Q: The target is a stress-response A/B barrel domain-containing protein from Rhodococcus. How does the starting 66-residue minibinder sit on it?

Target: MPICHIVTLSFTADLPAEVMPQLEQRLTEFVDGRAGIVSYTCGIDLGLHESNADFAIAASFDSMTALEAYTSHPRHQAIIAEFARPYLVTRSAAQFEL

Starting design: VSLEEFIDRVAAEAREEARRVRTRSEKAWIVKRGRRKVLRAMGLPPSGRRFEGDPFSAVYEEVVNR

This is the structural model for those sequences.
Amino acid sequence: MPICHIVTLSFTADLPAEVMPQLEQRLTEFVDGRAGIVSYTCGIDLGLHESNADFAIAASFDSMTALEAYTSHPRHQAIIAEFARPYLVTRSAAQFEL
Amino acid sequence: VSLEEFIDRVAAEAREEARRVRTRSEKAWIVKRGRRKVLRAMGLPPSGRRFEGDPFSAVYEEVVNR
């Protein structure tokens, strides 16, 4: 069962300028070539609406098991802990069947 | 500095800073960050949207959407 995984993040005002670019780079490098990830994109919000979040991840996995492996992976958790969690105001997420 | 003066200063700084960067994405972040600085100073949730006398939607329209 393929799964779509959508996440948006919004950050505190004191977020260092390099953090969102680093988050994007580190996540992209982490997922490159990993089994079970069908598609993965992430990036800084384009600013089309002031109510938008600051950063987004749009990904698909070939199974719930693949999503769980991604979510629980120590390197993924380390990236989140270093670049996102210290500055995080809001995380919104949804997963749905493709 | 009064709260109103602080708000005006942060809005002016955001406007000026946003004009010095090239992309919509950078401009948007600068303006949203400005609002969040004010929300923090007011003791309001940093995820709050608008407050009484909030100039940041007008700043956004001016420097991000134009």

A: The structures and binding effects here are all computed, with no experimental measurements behind them. The binder's second helix supplies most of the contacts. R24 and S25 meet the target's D45 to L48 loop, W29 rests against target F11, L15, M20 and D54, and K32, R35, R36 and R40 pair with target acids. Binder loop residue P46 touches target V89, while S57 and Y60 in the third helix lie near target E50.

Q: How does R35F/S57A affect recognition of the target?

A: Predicted recognition suffers badly, and no reliable binding arrangement emerges. In the starting design, both binder residues engage target E50, R35 through a salt bridge and S57 through a hydrogen bond. Neither phenylalanine nor alanine can serve that carboxylate, which may explain the loss, though their effects cannot be separated.

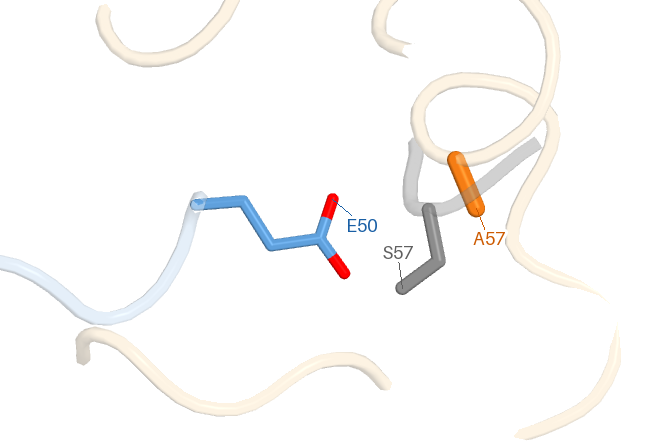
S57A beside target E50, with the old side chain gray, the new one orange and target residues blue. In every panel, a dashed line is a polar contact in that particular model; the text goes by what most predictions agree on, which may be fewer bonds.

Q: What is the binding outcome of A41E/S47D?

A: A predicted reduction. Binder position 41, in the second helix, makes no lasting contact either way. Loop residue S47 grazes target V89 and T90, whereas aspartate loses that touch, perhaps because a charge suits the valine poorly. Elsewhere, binder R24 lets go of target G47 and L48, while binder S25 and E26 reach target I44 and P21, respectively.

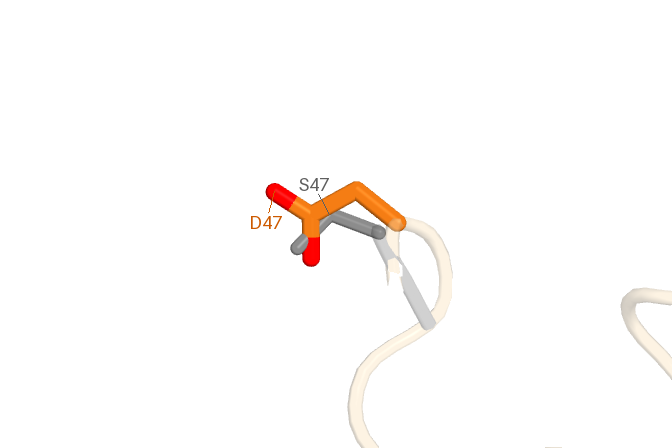
S47D, with the old binder laid onto the new pose and no target residue near enough to draw.

Q: Does R24Q/R35T bind more strongly than the best design so far?

A: No, predicted binding weakens sharply, and the binder's placement becomes uncertain. R24 normally lies along target L46, G47 and L48 and hydrogen bonds to the G47 backbone, while R35 pairs with target E50. Both replacements are shorter and neutral, so lost reach and charge are plausible causes.

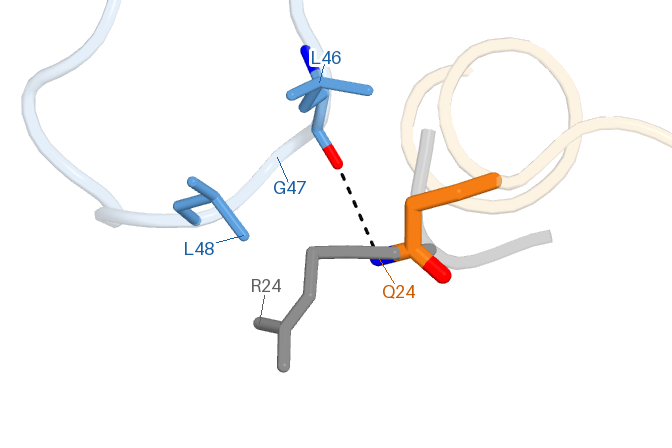
R24Q with target L46, G47 and L48.

Q: Can I make S47V/S57A without losing binding?

A: No, binding is expected to drop steeply, with no dependable model of the complex. Valine puts a nonpolar group where S47 skims target V89 and T90, and alanine removes the hydroxyl that bonds to target E50. Both variants containing S57A fare badly, which casts suspicion on it without isolating it.

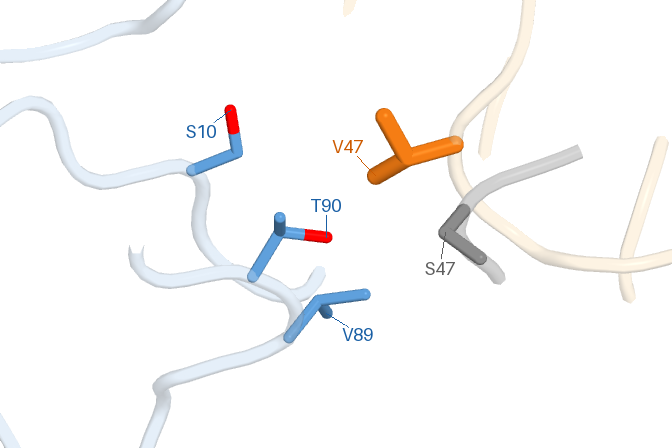
S47V with target S10, V89 and T90.

Q: Is W29Y/R33M predicted to improve on the best design so far?

A: No, it is a large step backward, and the binder finds no convincing position. W29 spreads its broad ring over target F11, L15, M20 and D54, and R33 leans on target A13. Tyrosine may cover that largely nonpolar patch less fully, though the methionine could also contribute.

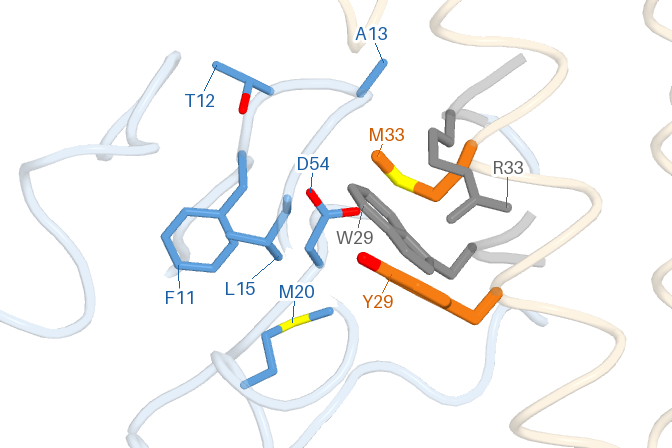
W29Y/R33M with target F11, T12, A13, L15, M20 and D54.

Q: What does P46E do to recognition?

A: Predicted recognition improves, making this the best design so far. The binder's loop proline only rests against target V89. Glutamate keeps that contact, settles against target T12, and hydrogen bonds to T12 and the A13 backbone. Its reach and hydrogen-bond acceptors seem to suit this target loop. Binder S25 also gains a backbone-to-backbone hydrogen bond with target L46.

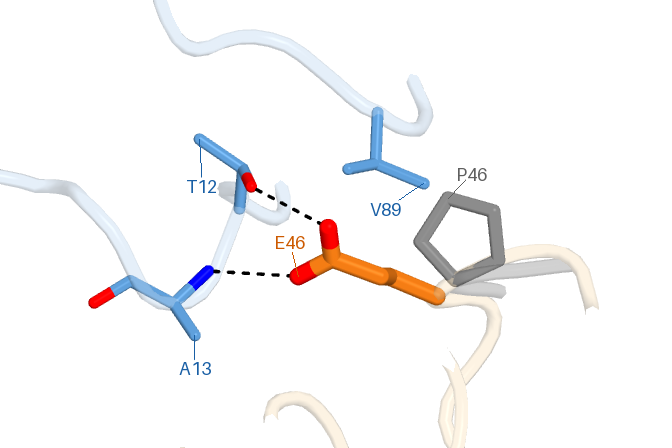
P46E with target T12, A13 and V89.

Q: With E46 carried forward, what is the outcome of S25Y/K32L?

A: A large predicted reduction, with no trustworthy docking. Binder S25 fits against target L46 and bonds to the D45 and L46 backbone, where tyrosine may be too bulky. K32 forms a salt bridge with target D54 and bonds to the backbone of N52 and A53, which leucine's side chain cannot do.

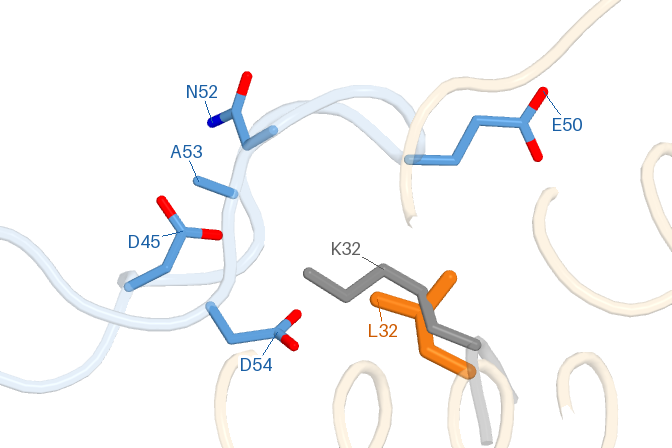
K32L, with the variant laid onto the earlier design's pose, near target D45, E50, N52, A53 and D54.

Q: Does R24I/K32E bring stronger binding?

A: No, modelled binding is far weaker, and the arrangement is unresolved. Isoleucine lacks the long polar side chain that R24 lays along target L46 to L48. Glutamate at binder position 32 puts a negative charge where lysine pairs with target D54, so repulsion is a reasonable suspicion.

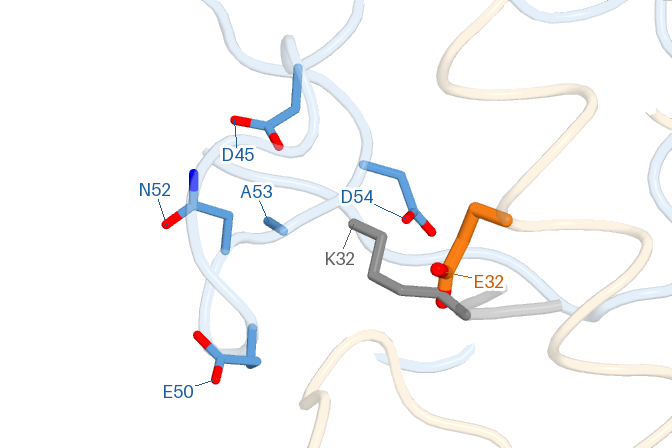
K32E with target D45, E50, N52, A53 and D54.

Q: Can I introduce E46N/F56W and keep binding?

A: No, predicted binding falls a long way. The shorter asparagine touches target V89 but loses glutamate's hold on T12 and A13. Binder position 56, in the third helix, only brushes target E50 with either ring. The lost hydrogen bonds are the likelier cause, consistent with the P46E result.

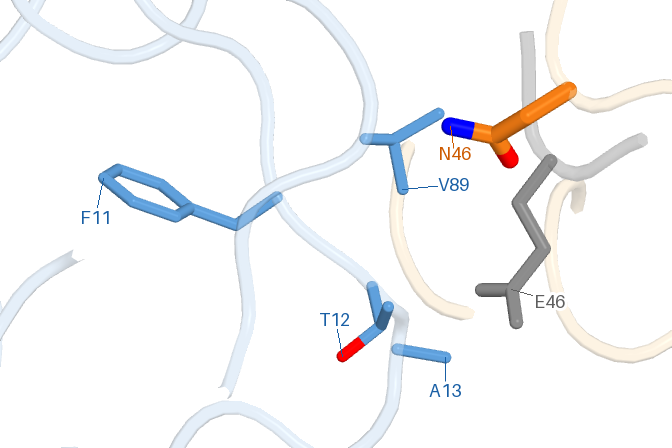
E46N with target F11, T12, A13 and V89.

Q: Is R33I/R36N predicted to be an improvement?

A: No, it is a major setback, leaving the binder without a credible placement. R33 lies against target A13, while R36 bonds to the target F11 backbone and pairs with D54. Asparagine probably cannot span those partners and has no charge for the salt bridge, although isoleucine may share responsibility.

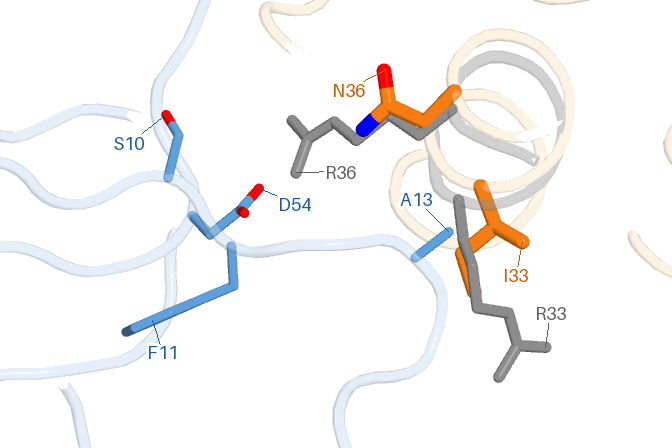
R33I/R36N with target S10, F11, A13 and D54.

Q: How does R40Q/A41E affect recognition?

A: Recognition is predicted to improve, and both substitutions join E46 in the best design so far. Binder R40's salt bridge with target D14 becomes a glutamine hydrogen bond, so a neutral partner appears acceptable there. Position 41 still has no persistent contact. These contacts do not explain the gain, and neither substitution can take sole credit.

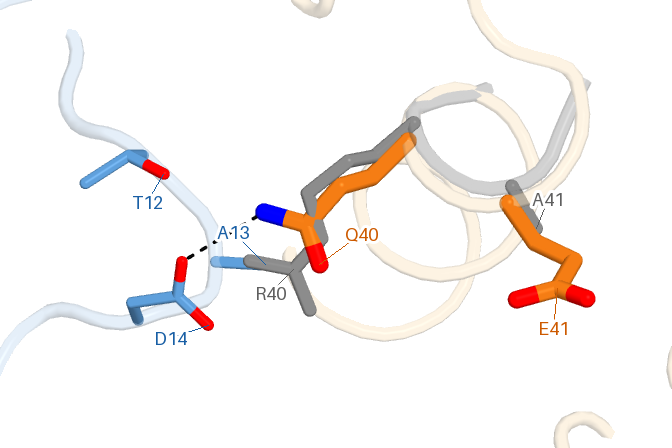
R40Q/A41E with target T12, A13 and D14.

Q: What is the outcome of R9E/S47V?

A: A predicted improvement, and both are carried forward into the best design so far. Position 9, in the binder's first helix, stays off the interface. V47 nestles against target S10 and V89, where serine makes only glancing contact with V89 and T90, and binder E46 gives up V89. A small nonpolar group plausibly suits these strands, though R9E may contribute. This also suggests S57A is the trouble in S47V/S57A, albeit on a different background.

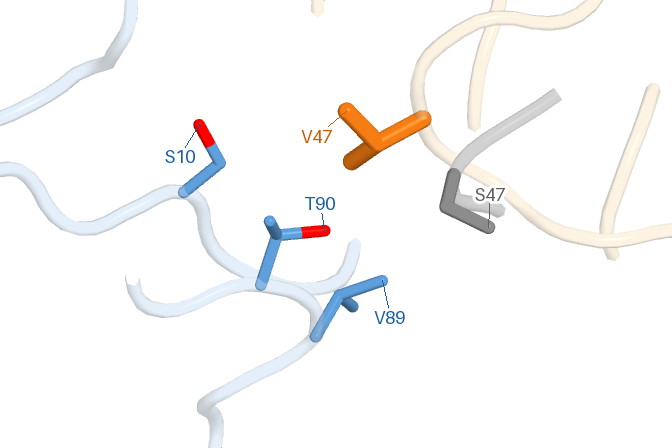
S47V with target S10, V89 and T90.

Q: Does K32T/Y60N strengthen binding?

A: No, computed binding weakens greatly, and no clear binding mode remains. Threonine lacks the charge and length with which K32 engages target N52, A53 and D54. Asparagine lacks the ring with which Y60 covers target H49 and E50 while bonding to the G47 backbone. Either loss could matter.

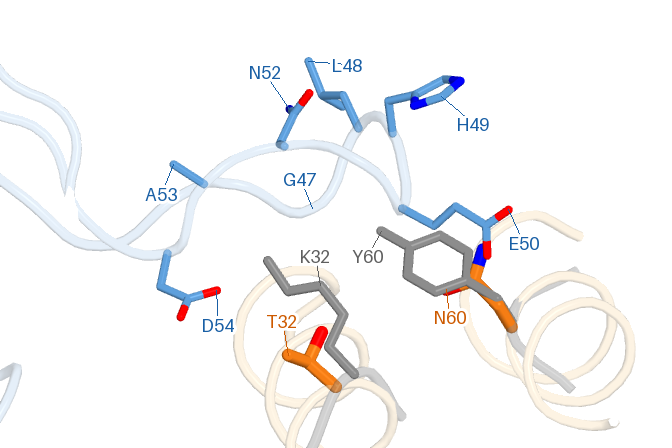
K32T/Y60N, with the variant laid onto the earlier design's pose, near target G47, L48, H49, E50, N52, A53 and D54.

Q: Can I make Y60G alone without losing binding?

A: No, a large drop is expected. Glycine keeps none of tyrosine's contacts with target G47, H49 and E50, and binder R24 also releases G47 and L48. New contacts from binder S25 to target I44 and binder K32 to target D45 do not compensate. Tyrosine appears to steady this part of the interface, though glycine may also loosen the helix.

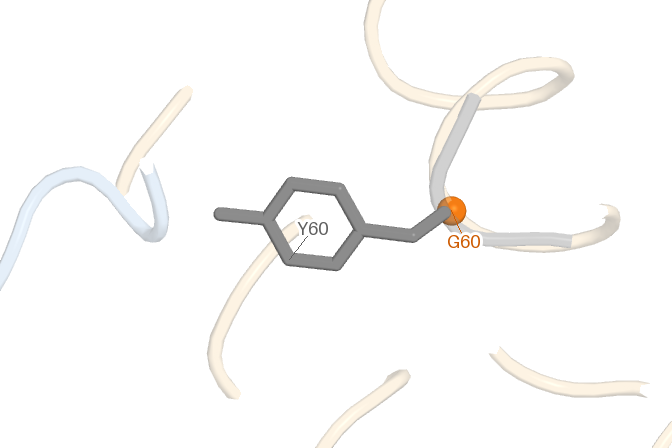
Y60G, with the old binder laid onto the new pose and no target residue near enough to draw.

Q: Is A28Q/R36Q predicted to beat the best design so far?

A: No, it falls far behind, with the binder's position left in doubt. Binder A28 just skims target G47, where glutamine might crowd the loop. R36 engages target F11, A13 and D54, and glutamine cannot retain its salt bridge. Both neutral replacements of R36 fare badly, though each comes with another substitution.

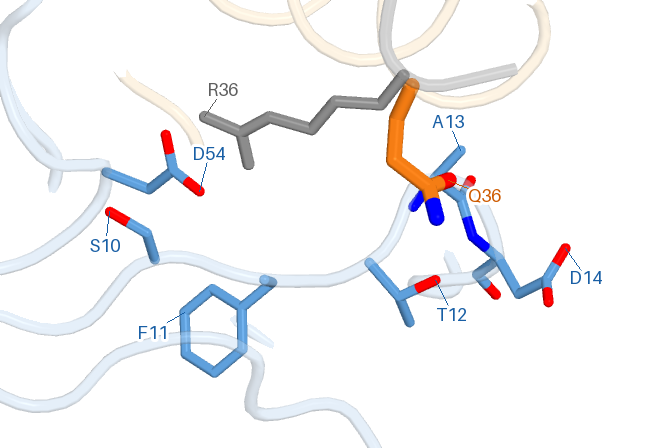
R36Q, with the variant laid onto the earlier design's pose, near target S10, F11, T12, A13, D14 and D54.

Q: What does R35P do to recognition?

A: Predicted recognition suffers severely, and no well-defined complex forms. Proline removes the salt bridge to target E50 and probably distorts the binder's second helix. Every variant replacing R35 does poorly, suggesting that the charge matters, but possible helix damage keeps this from being a clean test.

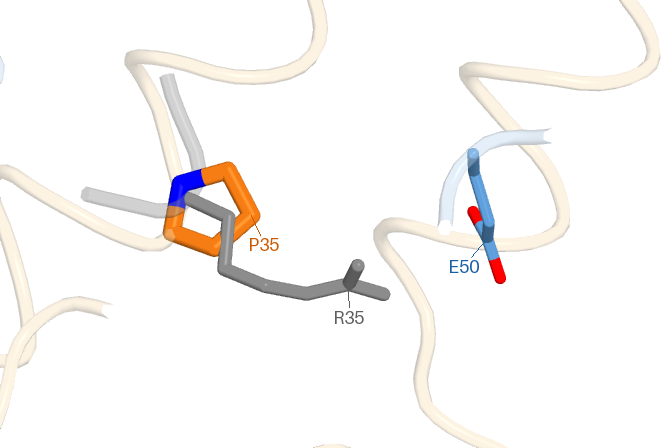
R35P with target E50.

Q: What is the outcome of K32L/Q40Y?

A: A large predicted reduction. L32 touches target E50 but loses lysine's bonds to N52, A53 and D54. Binder Q40, which by now hydrogen bonds to target T12 and D14, becomes a tyrosine with no sustained contact. Binder E46 regains target V89 but loses its bond to the A13 backbone. Polar contacts vanish at both substituted sites, so both may contribute.

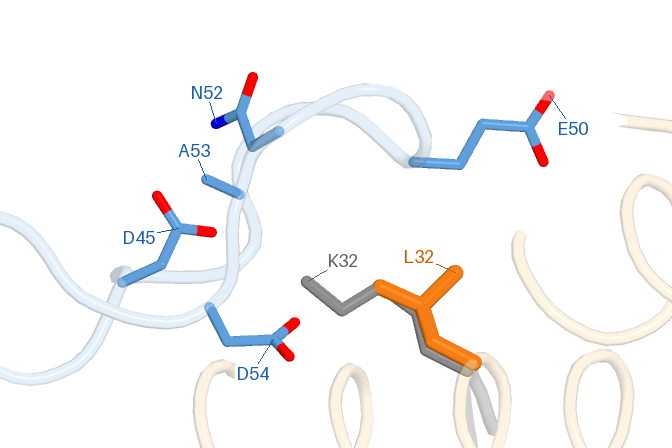
K32L with target D45, E50, N52, A53 and D54.

Q: Which design is best overall?

A: The one carrying R9E/R40Q/A41E/P46E/S47V. It is predicted to bind far better than the start, with a confidently modelled interface.

Final design: VSLEEFIDEVAAEAREEARRVRTRSEKAWIVKRGRRKVLQEMGLPEVGRRFEGDPFSAVYEEVVNR

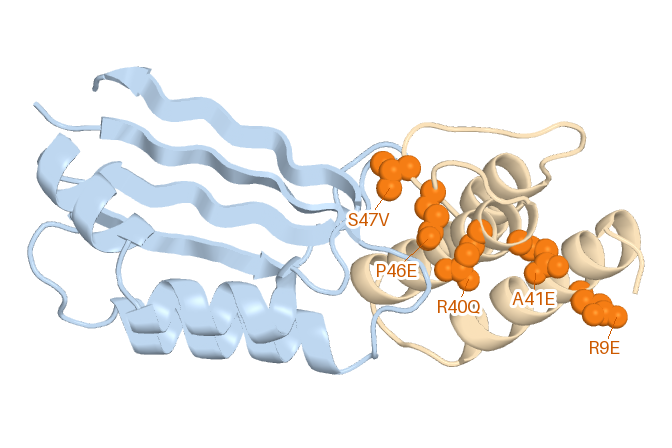
The final complex, with the target pale blue, the binder pale orange and side chains that differ from the start as orange spheres.

Q: What does this target want from a binder?

A: The predictions favor long, positive side chains facing the target's central acids: binder K32 and R36 at D54, and R35 at E50, which binder R50 and the S57 hydroxyl also engage. They favor broad aromatic rings, with W29 on target L15 and M20 and Y60 on target H49 and E50. Binder R24 and a small S25 hold the target's D45 to L48 loop.

At the edge, they favor glutamate at binder position 46 for target T12 and A13, a neutral hydrogen-bonding glutamine at 40 for target T12 and D14, and valine at 47 for target S10 and V89. They disfavor neutralizing or reversing the central positive charges, shrinking the aromatics, removing the S57 hydroxyl, aspartate at 47 and proline in the second helix. Only P46E, Y60G and R35P are assessed alone, so the other preferences are inferences from paired substitutions.